# A minibinder against a bacterial restriction enzyme domain protein

The target is a bacterial protein containing a type I restriction enzyme R protein N-terminal domain.

Target sequence: MRSSFIFPVLREVYKGYAEHYALWIKKPIAYDEMLSGTPDYFISTRSELGKLVGTPLIMLVEAKKNDFEQGWGQCLSELVAAQKINAELDIPVYGIVSDGTQWQFGQLAGDTFTQNRTSFSMDNLPVLFGAIDSVFKAASEVYQKTSTP

Starting binder, 83 residues: QESLLEELKKEFSIFIGDYLKEIGIEGKPPGLAKNFEIAFKVVKEIVEENPEKEEEAFRKLKQFMRDNDIFTEEELKEYILSQ

Here is the predicted structure of the unmutated complex.
Amino acid sequence: MRSSFIFPVLREVYKGYAEHYALWIKKPIAYDEMLSGTPDYFISTRSELGKLVGTPLIMLVEAKKNDFEQGWGQCLSELVAAQKINAELDIPVYGIVSDGTQWQFGQLAGDTFTQNRTSFSMDNLPVLFGAIDSVFKAASEVYQKTSTP
Amino acid sequence: QESLLEELKKEFSIFIGDYLKEIGIEGKPPGLAKNFEIAFKVVKEIVEENPEKEEEAFRKLKQFMRDNDIFTEEELKEYILSQ
């Protein structure tokens, strides 16, 4: 049941951001045939139509199937695609890889991919919720500033 | 039934994961994402023309990325196809 907790945890934090963001489940993303994939979950801004994926994409979440290194391989390939879709290299796109119990965080900004040394655990939900919330807050500050005419 | 492209994307994801593990959290250079973008394009071209070279292409890619922080498609392609 470990990976089945990824969505409920993500959704609980997402609720506070749902006015401006959309949460997608197994929705394909593609910049081109090479830079494409299907993240288990991702967050984008809301489009005016509501059913179309808005830009920028801000956060991609992968449920690892084997180990965290393979999960990050998949996640980073999708982060590169998302960055190209956003067409703004200096705006970060965040990655999360989790098995439902341990949650690892990273980001792609410009050409630089970084991984957070700290792994967060579902056994300490307040801290885990805080970590996920900090990604939403960081993205909201950047994108709300850029989207305010 | 997967296409060749989807199979390569899976293999490339495995390669990225293995490479990230090998260089560690502290070892990630600037430009890594750009290098993966170039690498995917070049390896795809080579494997589409020479399917039997897939393992060798990924092995040479790893060595080339260890030795080079910045490279072009042509440089990588020439290195992989050498010998």
């Amino acid at each position: 049941m470990r990976s089945s907790f990824i969505f409920p945890v993500l959704r609980e934090v997402y609720k506070g951001y749902a006015e401006h963001y959309a949460l997608w489940i197994k929705k394909p993303i593609a910049y081109d045939e090479m830079l494409s994939g299907t993240p288990d979950y991702f967050i984008s801004t809301r489009s005016e139509l509501g059913k179309l994926v808005g830009t920028p994409l801000i956060m991609l979440v992968e449920a690892k199937k084997n180990d965290f290194e393979q999960g990050w391989g998949q996640c980073l390939s999708e982060l590169v695609a998302a960055q190209k879709i956003n067409a703004e290299l200096d705006i970060p796109v965040y990655g999360i890889v989790s098995d439902g119990t341990q949650w690892q965080f990273g980001q792609l900004a410009g050409d630089t991919f970084t991984q957070n040394r700290t792994s967060f655990s579902m056994d300490n939900l307040p801290v885990l919720f805080g970590a996920i919330d900090s990604v939403f807050k960081a993205a909201s500050e950047v994108y709300q500033k850029t989207s305010t005419p | 039934q997967e296409s060749l492209l989807e199979e390569l994307k899976k293999e490339f994801s495995i390669f990225i994961g293995d490479y990230l593990k090998e260089i560690g959290i502290e070892g990630k250079p600037p430009g890594l994402a750009k290098n993966f973008e170039i690498a995917f394009k070049v390896v795809k071209e080579i494997v589409e023309e020479n399917p039997e070279k897939e393992e060798e292409a990924f092995r040479k890619l790893k060595q080339f990325m260890r030795d080079n922080d910045i490279f072009t498609e042509e440089e990588l392609k020439e290195y992989i196809l050498s010998q």

All structures and binding outcomes here are computer predictions, not measurements.

The binder meets the target through two helices and the loop between them. On helix 1, Ile16 and Leu20 rest against the target helix bearing Trp72, Gly73, Leu76 and Ser77, while Lys9 hydrogen-bonds to target Ser36. The loop runs past target Asp111, Phe113, Gln115 and Arg117. On helix 2, Phe36 and Phe40 touch target Leu76 and Met34, respectively, and Glu37 and Lys44 form salt bridges with target Lys84 and Glu33.

## Trial 1: L5F

In complex with the target, L5F is predicted to be an affinity-reducing change. Leu5, on helix 1, packs against target Glu33, which phenylalanine only grazes. A rigid ring may fit this polar spot less readily than an aliphatic chain. The starting sequence remains the working design.

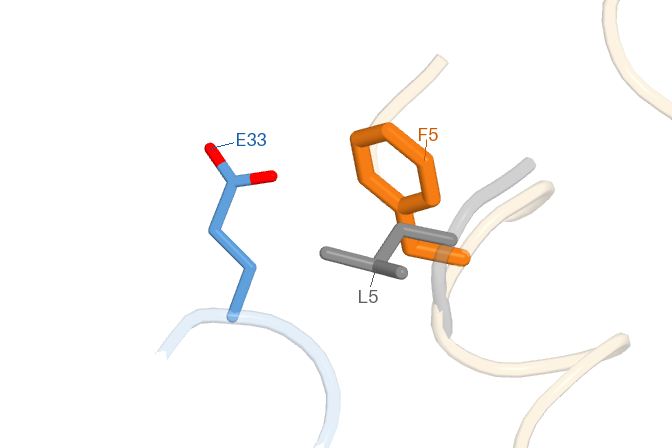
L5F beside target Glu33, with the old side chain gray, the new one orange and target residues blue. The close-ups each come from a single predicted structure, whose polar contacts are dashed; the text counts only contacts that most of the models share.

## Trial 2: I16L

For binding to the target, I16L is predicted to be beneficial. Leucine keeps the helix 1 contacts with target Gly73 and Leu76 but drops Ser77, so added contact cannot explain the gain. Leucine's greater preference for helices may contribute. The working design takes up I16L.

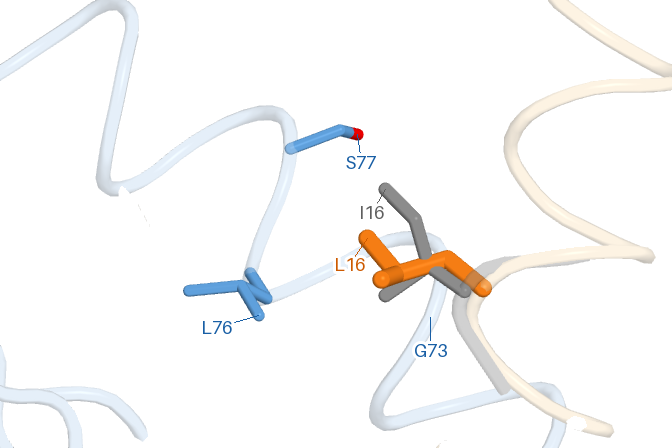
I16L with target Gly73, Leu76 and Ser77.

## Trial 3: L32M

The L32M mutant shows diminished binding in the model. At the start of helix 2, methionine retains the backbone hydrogen bond to target Asp111 but loses leucine's packing on target Phe113. Binder Lys28 also lets go of target Gln115. Leucine's branched tip probably meets the aromatic ring better, and it stays.

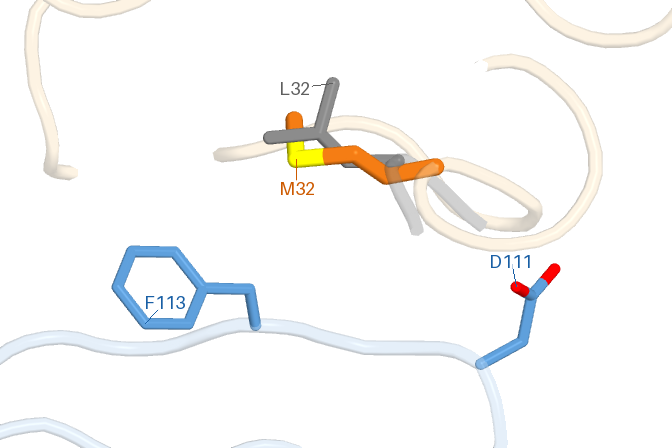
L32M with target Asp111 and Phe113.

## Trial 4: P29I and G31N

Think of P29I with G31N as a predicted upgrade to binding. In the loop, Pro29 has no lasting target contact, whereas Ile29 forms a backbone hydrogen bond with target Phe113. Asn31 keeps glycine's backbone bond to target Asp111, and binder Gly27 gains one to target Gln115.

Proline lacks an amide hydrogen, so replacing it plausibly helps the loop pair with the target strand, although the substitutions are not tested separately. Both are carried forward.

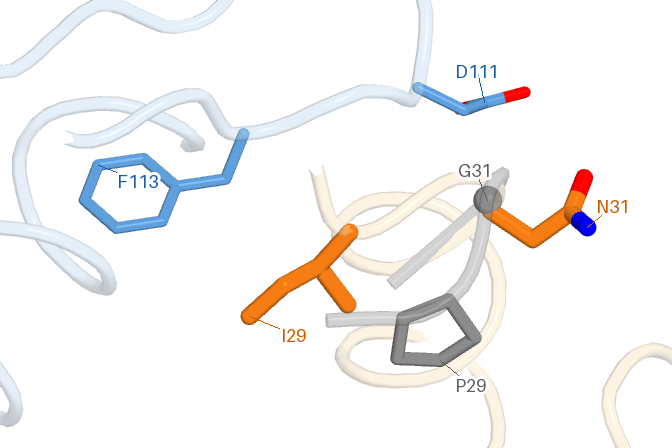
P29I and G31N with target Asp111 and Phe113.

## Trial 5: K9E

For K9E, predicted affinity falls steeply relative to the working design. From helix 1, Lys9 hydrogen-bonds to target Ser36 and the backbone of target Glu33. Glutamate makes neither bond and only brushes this loop. It cannot donate hydrogen bonds as lysine does, and it brings negative charge near an acidic residue. Lys9 is retained.

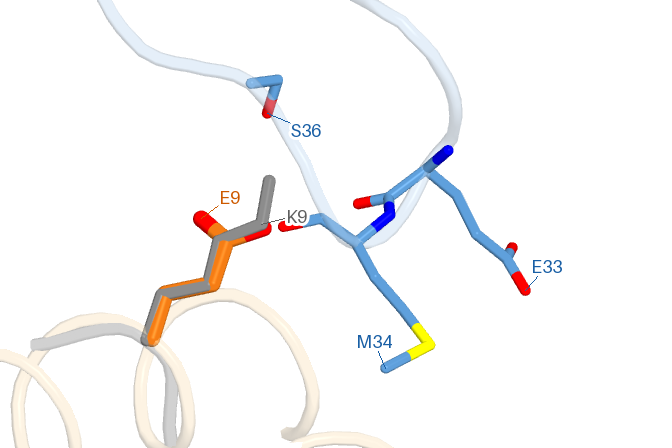
K9E with target Glu33, Met34 and Ser36.

## Trial 6: K9Y

K9Y is modelled as a strongly affinity-reducing change. Tyrosine packs on target Ser36 and Ser77 and bonds to the Ser36 backbone, but lysine's original hydrogen bonds are gone. Together with K9E, this suggests that the site prefers a flexible, positively charged donor. The working design is unchanged.

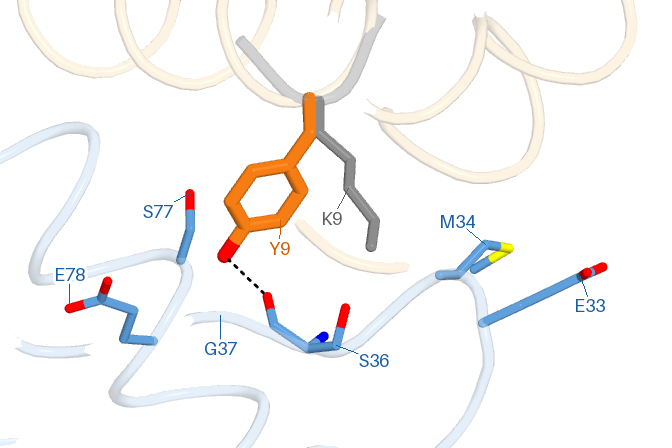
K9Y with nearby target residues, including Glu33, Ser36 and Ser77.

## Trial 7: L16N

L16N is expected to be very harmful to binding. Leu16 packs on target Gly73 and Leu76, but the asparagine variant cannot be placed reliably on the target, so its contacts are unknown. Burying an amide against this nonpolar patch would probably be costly. Leucine stays.

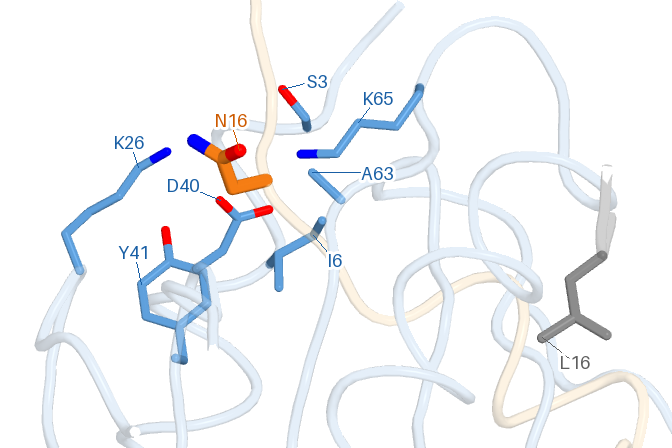
L16N laid onto the earlier design's pose, with target residues including Ile6, Asp40 and Tyr41.

## Trial 8: S13D and L32G

The S13D and L32G double mutant shows greatly diminished binding in the model. On helix 1, Ser13 only skims target Gly73 and Gln74, while aspartate packs on Gln74 and bonds to target Ser77. Gly32 loses leucine's packing on target Leu76 and Phe113 and its backbone bond to Asp111. The binder shifts, and its Lys9 hydrogen bonds break.

Losing a hydrophobic anchor is a plausible cause, but the aspartate may share responsibility. Neither substitution is kept.

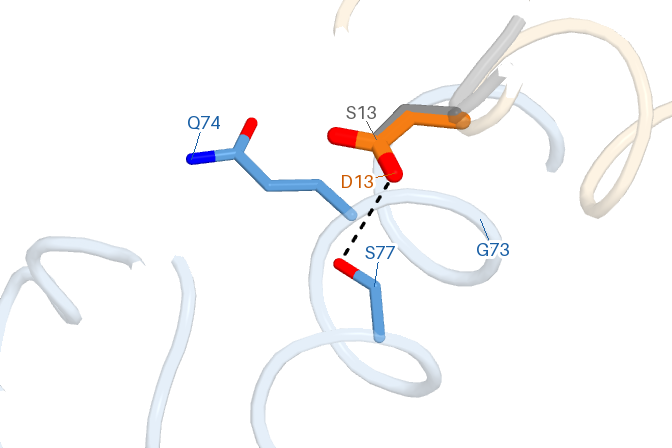
S13D with target Gly73, Gln74 and Ser77.

## Trial 9: S13Q and K44N

Think of S13Q with K44N as a large predicted downgrade. Ser13 lies close to the target helix, and Lys44, on helix 2, packs on target Met34. The variant has no dependable modelled placement. Glutamine might crowd the helix, or asparagine might lack lysine's reach, but no contacts are available to decide. The working design stands.

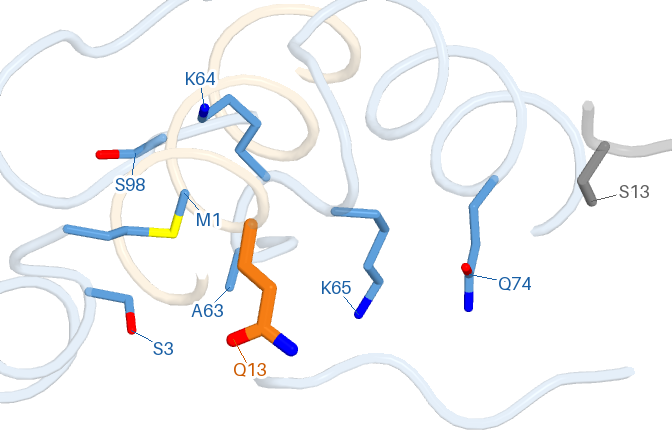
S13Q laid onto the earlier design's pose, with target residues including Lys64, Lys65 and Gln74.

## Trial 10: F36I

For F36I, predicted affinity rises. In the working design, Phe36 on helix 2 lies against target Ser77 and Val80, whereas isoleucine meets Leu76 and Val80. Binder Leu20 also regains contact with target Leu76. The smaller aliphatic side chain appears to fit this hydrophobic surface better, and it is adopted.

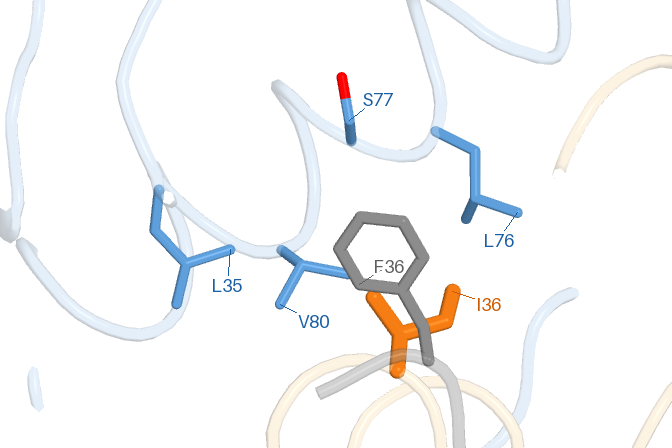
F36I with target Leu35, Leu76, Ser77 and Val80.

## Trial 11: S13A

S13A is predicted to be an affinity-neutral change. Serine and alanine both pack on target Gln74, suggesting that the hydroxyl adds little and that another small residue will serve. Ser13 remains in the working design.

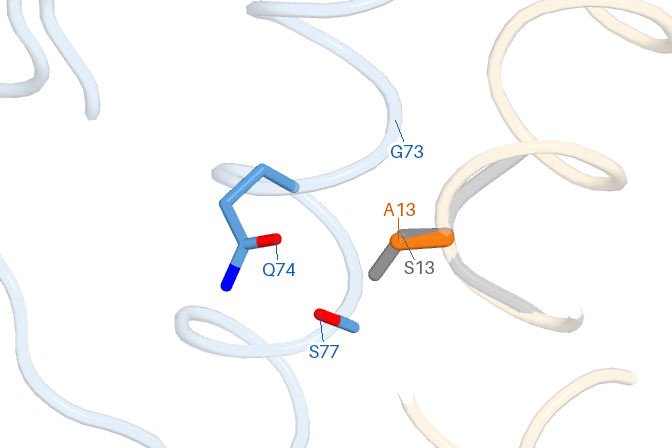
S13A with target Gly73, Gln74 and Ser77.

## Trial 12: K28E and F40L

For binding to the target, K28E with F40L is computed to be beneficial. In the loop, Glu28 packs on target Thr112 as lysine does. On helix 2, Leu40 keeps phenylalanine's contacts with target Met34 and Leu35 but leaves Ser77. Elsewhere, binder Lys21 gains a salt bridge to target Asp67, and binder Ile25 settles on target Trp72 and Phe113.

The benefit may come from this wider adjustment and cannot be assigned to either substitution. Both are carried forward.

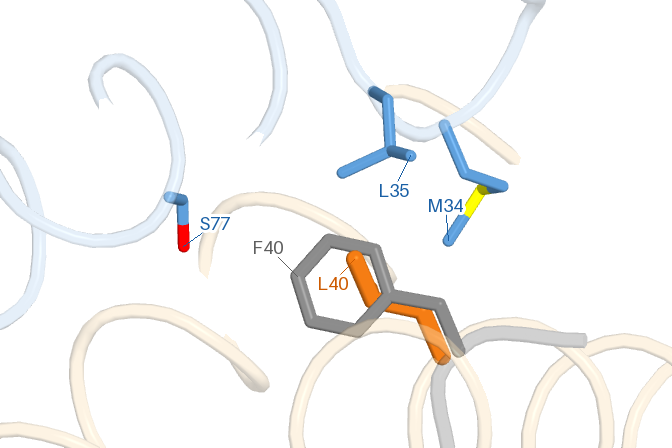
F40L with target Met34, Leu35 and Ser77.

## Trial 13: D18K and E26K

The D18K and E26K mutant shows essentially preserved binding in the model. On helix 1, Asp18 has no persistent contact, and lysine only grazes target Glu69. In the loop, Lys26 packs on target Arg117 and moves its backbone bond there from Gln115. Binder Lys21 trades salt-bridge partners, from target Asp67 to Glu69. These exchanges appear to balance, and the pair is not adopted.

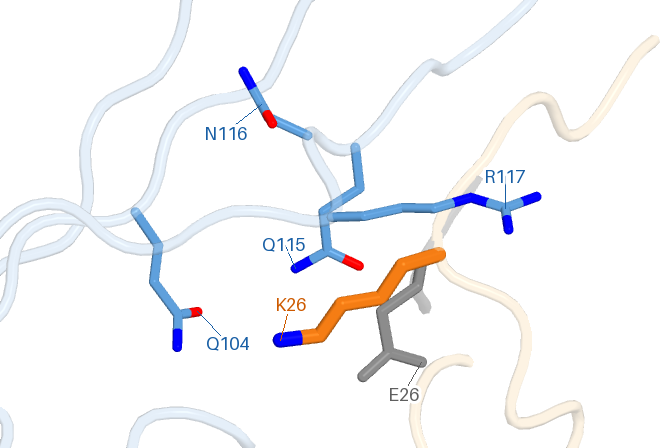
E26K with target Gln104, Gln115, Asn116 and Arg117.

## Trial 14: I25Y and G27T

Think of I25Y with G27T as neutral for predicted binding. Tyr25 gives up isoleucine's packing on target Trp72, Phe113 and Gln115, retaining only glancing contacts. Thr27 keeps glycine's backbone bond to target Gln115 and adds packing on Arg117. One loop substitution may offset the other. The working design keeps Ile25 and Gly27.

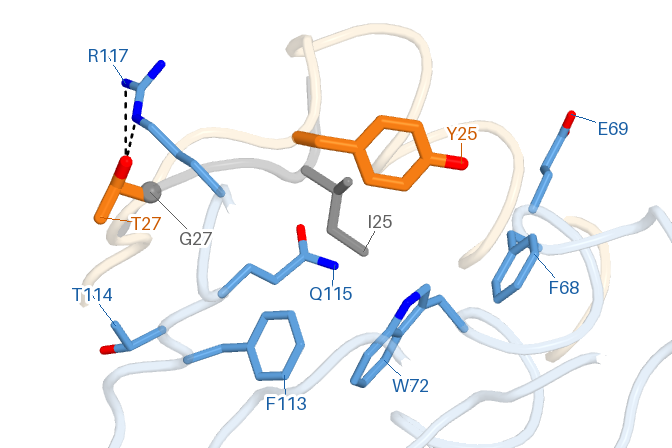
I25Y and G27T with target residues including Trp72, Phe113, Gln115 and Arg117.

## Trial 15: E28Q and A33D

With E28Q and A33D, predicted affinity falls sharply. Gln28 still packs on target Thr112 and adds Thr114. On helix 2, Asp33 keeps alanine's packing on target Leu108 and Asp111 and reaches Gln83, but loses the backbone bond to Asp111. Binder Lys34 loses its hold on that residue too.

A carboxylate between a leucine and another acid is the likelier problem, although this trial does not isolate it. Both substitutions are set aside.

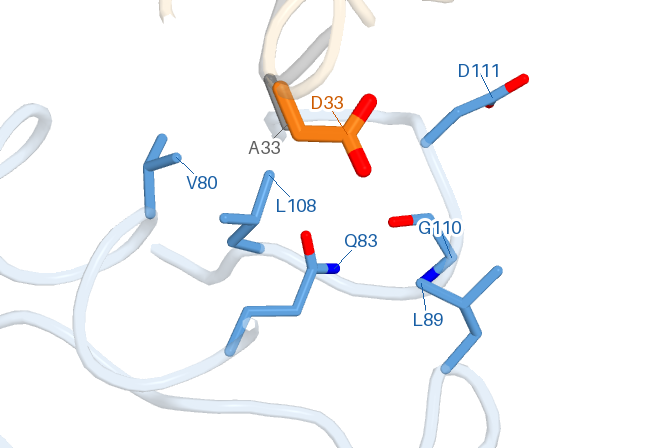
A33D with target residues including Gln83, Leu108 and Asp111.

## Trial 16: I29P and I36F

Together, I29P and I36F are predicted to be a strongly affinity-reducing change. Both restore starting residues. Pro29 loses the backbone bond to target Phe113, and Phe36 exchanges target Leu76 for Leu35 and Ser77 while keeping Val80. This agrees with the earlier trials at these positions without showing each one's share. Both isoleucines stay.

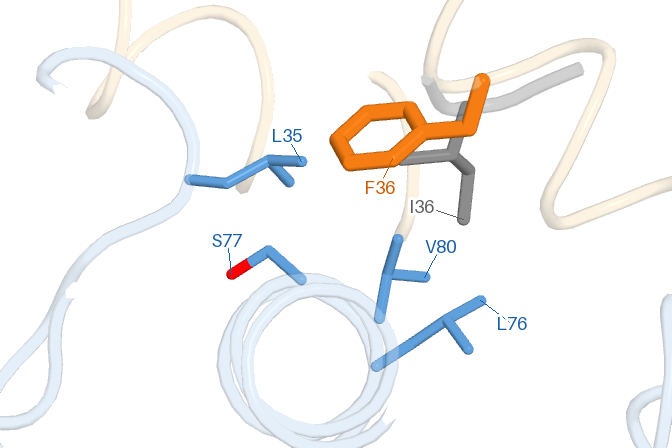
I36F with target Leu35, Leu76, Ser77 and Val80.

## Trial 17: L5M and E37R

For binding to the target, L5M with E37R is predicted to be inconsequential. Methionine reproduces leucine's packing on target Glu33 and Met34. On helix 2, Arg37 gives up glutamate's salt bridge with target Lys84 and sits near that like charge, but it pairs with target Asp111 and packs on Val80. The new partner may compensate. The working design is unchanged.

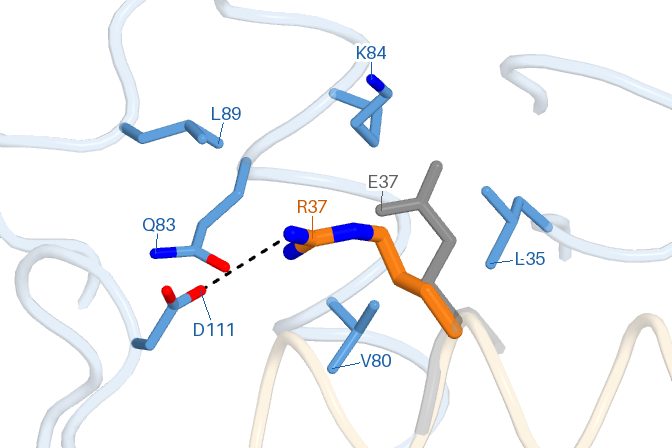
E37R with target residues including Val80, Lys84 and Asp111.

## Trial 18: G17L

The G17L mutant shows much diminished binding in the model. On helix 1, Gly17 lies just within reach of target Glu69, Gln70 and Gly73, and leucine packs on the first two. The added contact does not explain the loss, but a bulky nonpolar group among polar residues may hinder close approach of the helices. Glycine stays.

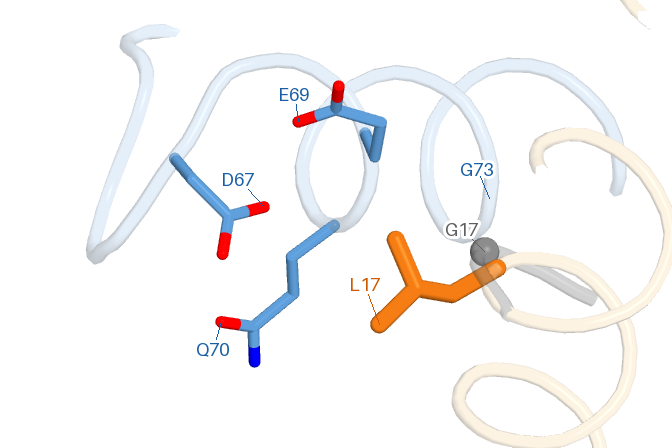
G17L with target Asp67, Glu69, Gln70 and Gly73.

## The resulting design

The best design overall is the one from trial 12, carrying I16L, K28E, P29I, G31N, F36I and F40L. Its predicted binding is far better than the starting design's, and its interface is modelled with confidence.

Final sequence: QESLLEELKKEFSIFLGDYLKEIGIEGEIPNLAKNIEIALKVVKEIVEENPEKEEEAFRKLKQFMRDNDIFTEEELKEYILSQ

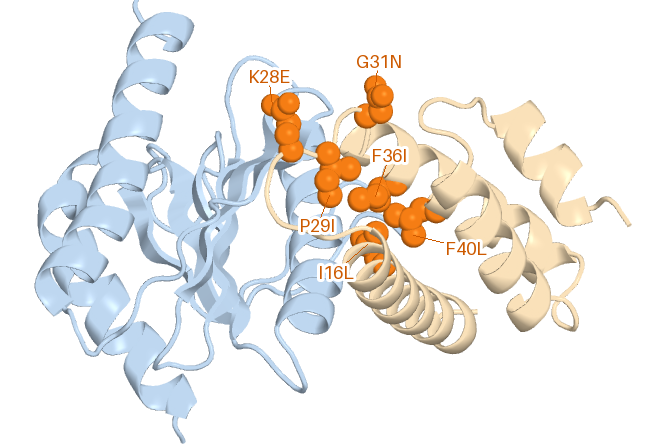
The final complex, with the target pale blue, the binder pale orange and side chains that differ from the start as orange spheres.

## What this target wants from a binder

The predictions favor aliphatic side chains against the target's hydrophobic surface around Gly73, Leu76, Val80 and Phe113: leucine at binder positions 16 and 32, and isoleucine at 36. Binder Leu20 and Leu40 extend this packing to target Trp72, Met34 and Leu35. Asparagine at 16, methionine at 32 and phenylalanine at 36 are disfavored.

They also favor backbone pairing with target Gln115, Phe113 and Asp111 through binder positions 27, 29 and 31 to 33, which argues against proline at 29.

Binder position 9 prefers lysine to glutamate or tyrosine, and position 5 prefers leucine to phenylalanine. Position 17 is best left as glycine. Small, uncharged residues look safest at 13 and 33, though the evidence against larger ones comes from paired substitutions. Charges at binder positions 18, 26 and 37 appear more negotiable, again on paired evidence.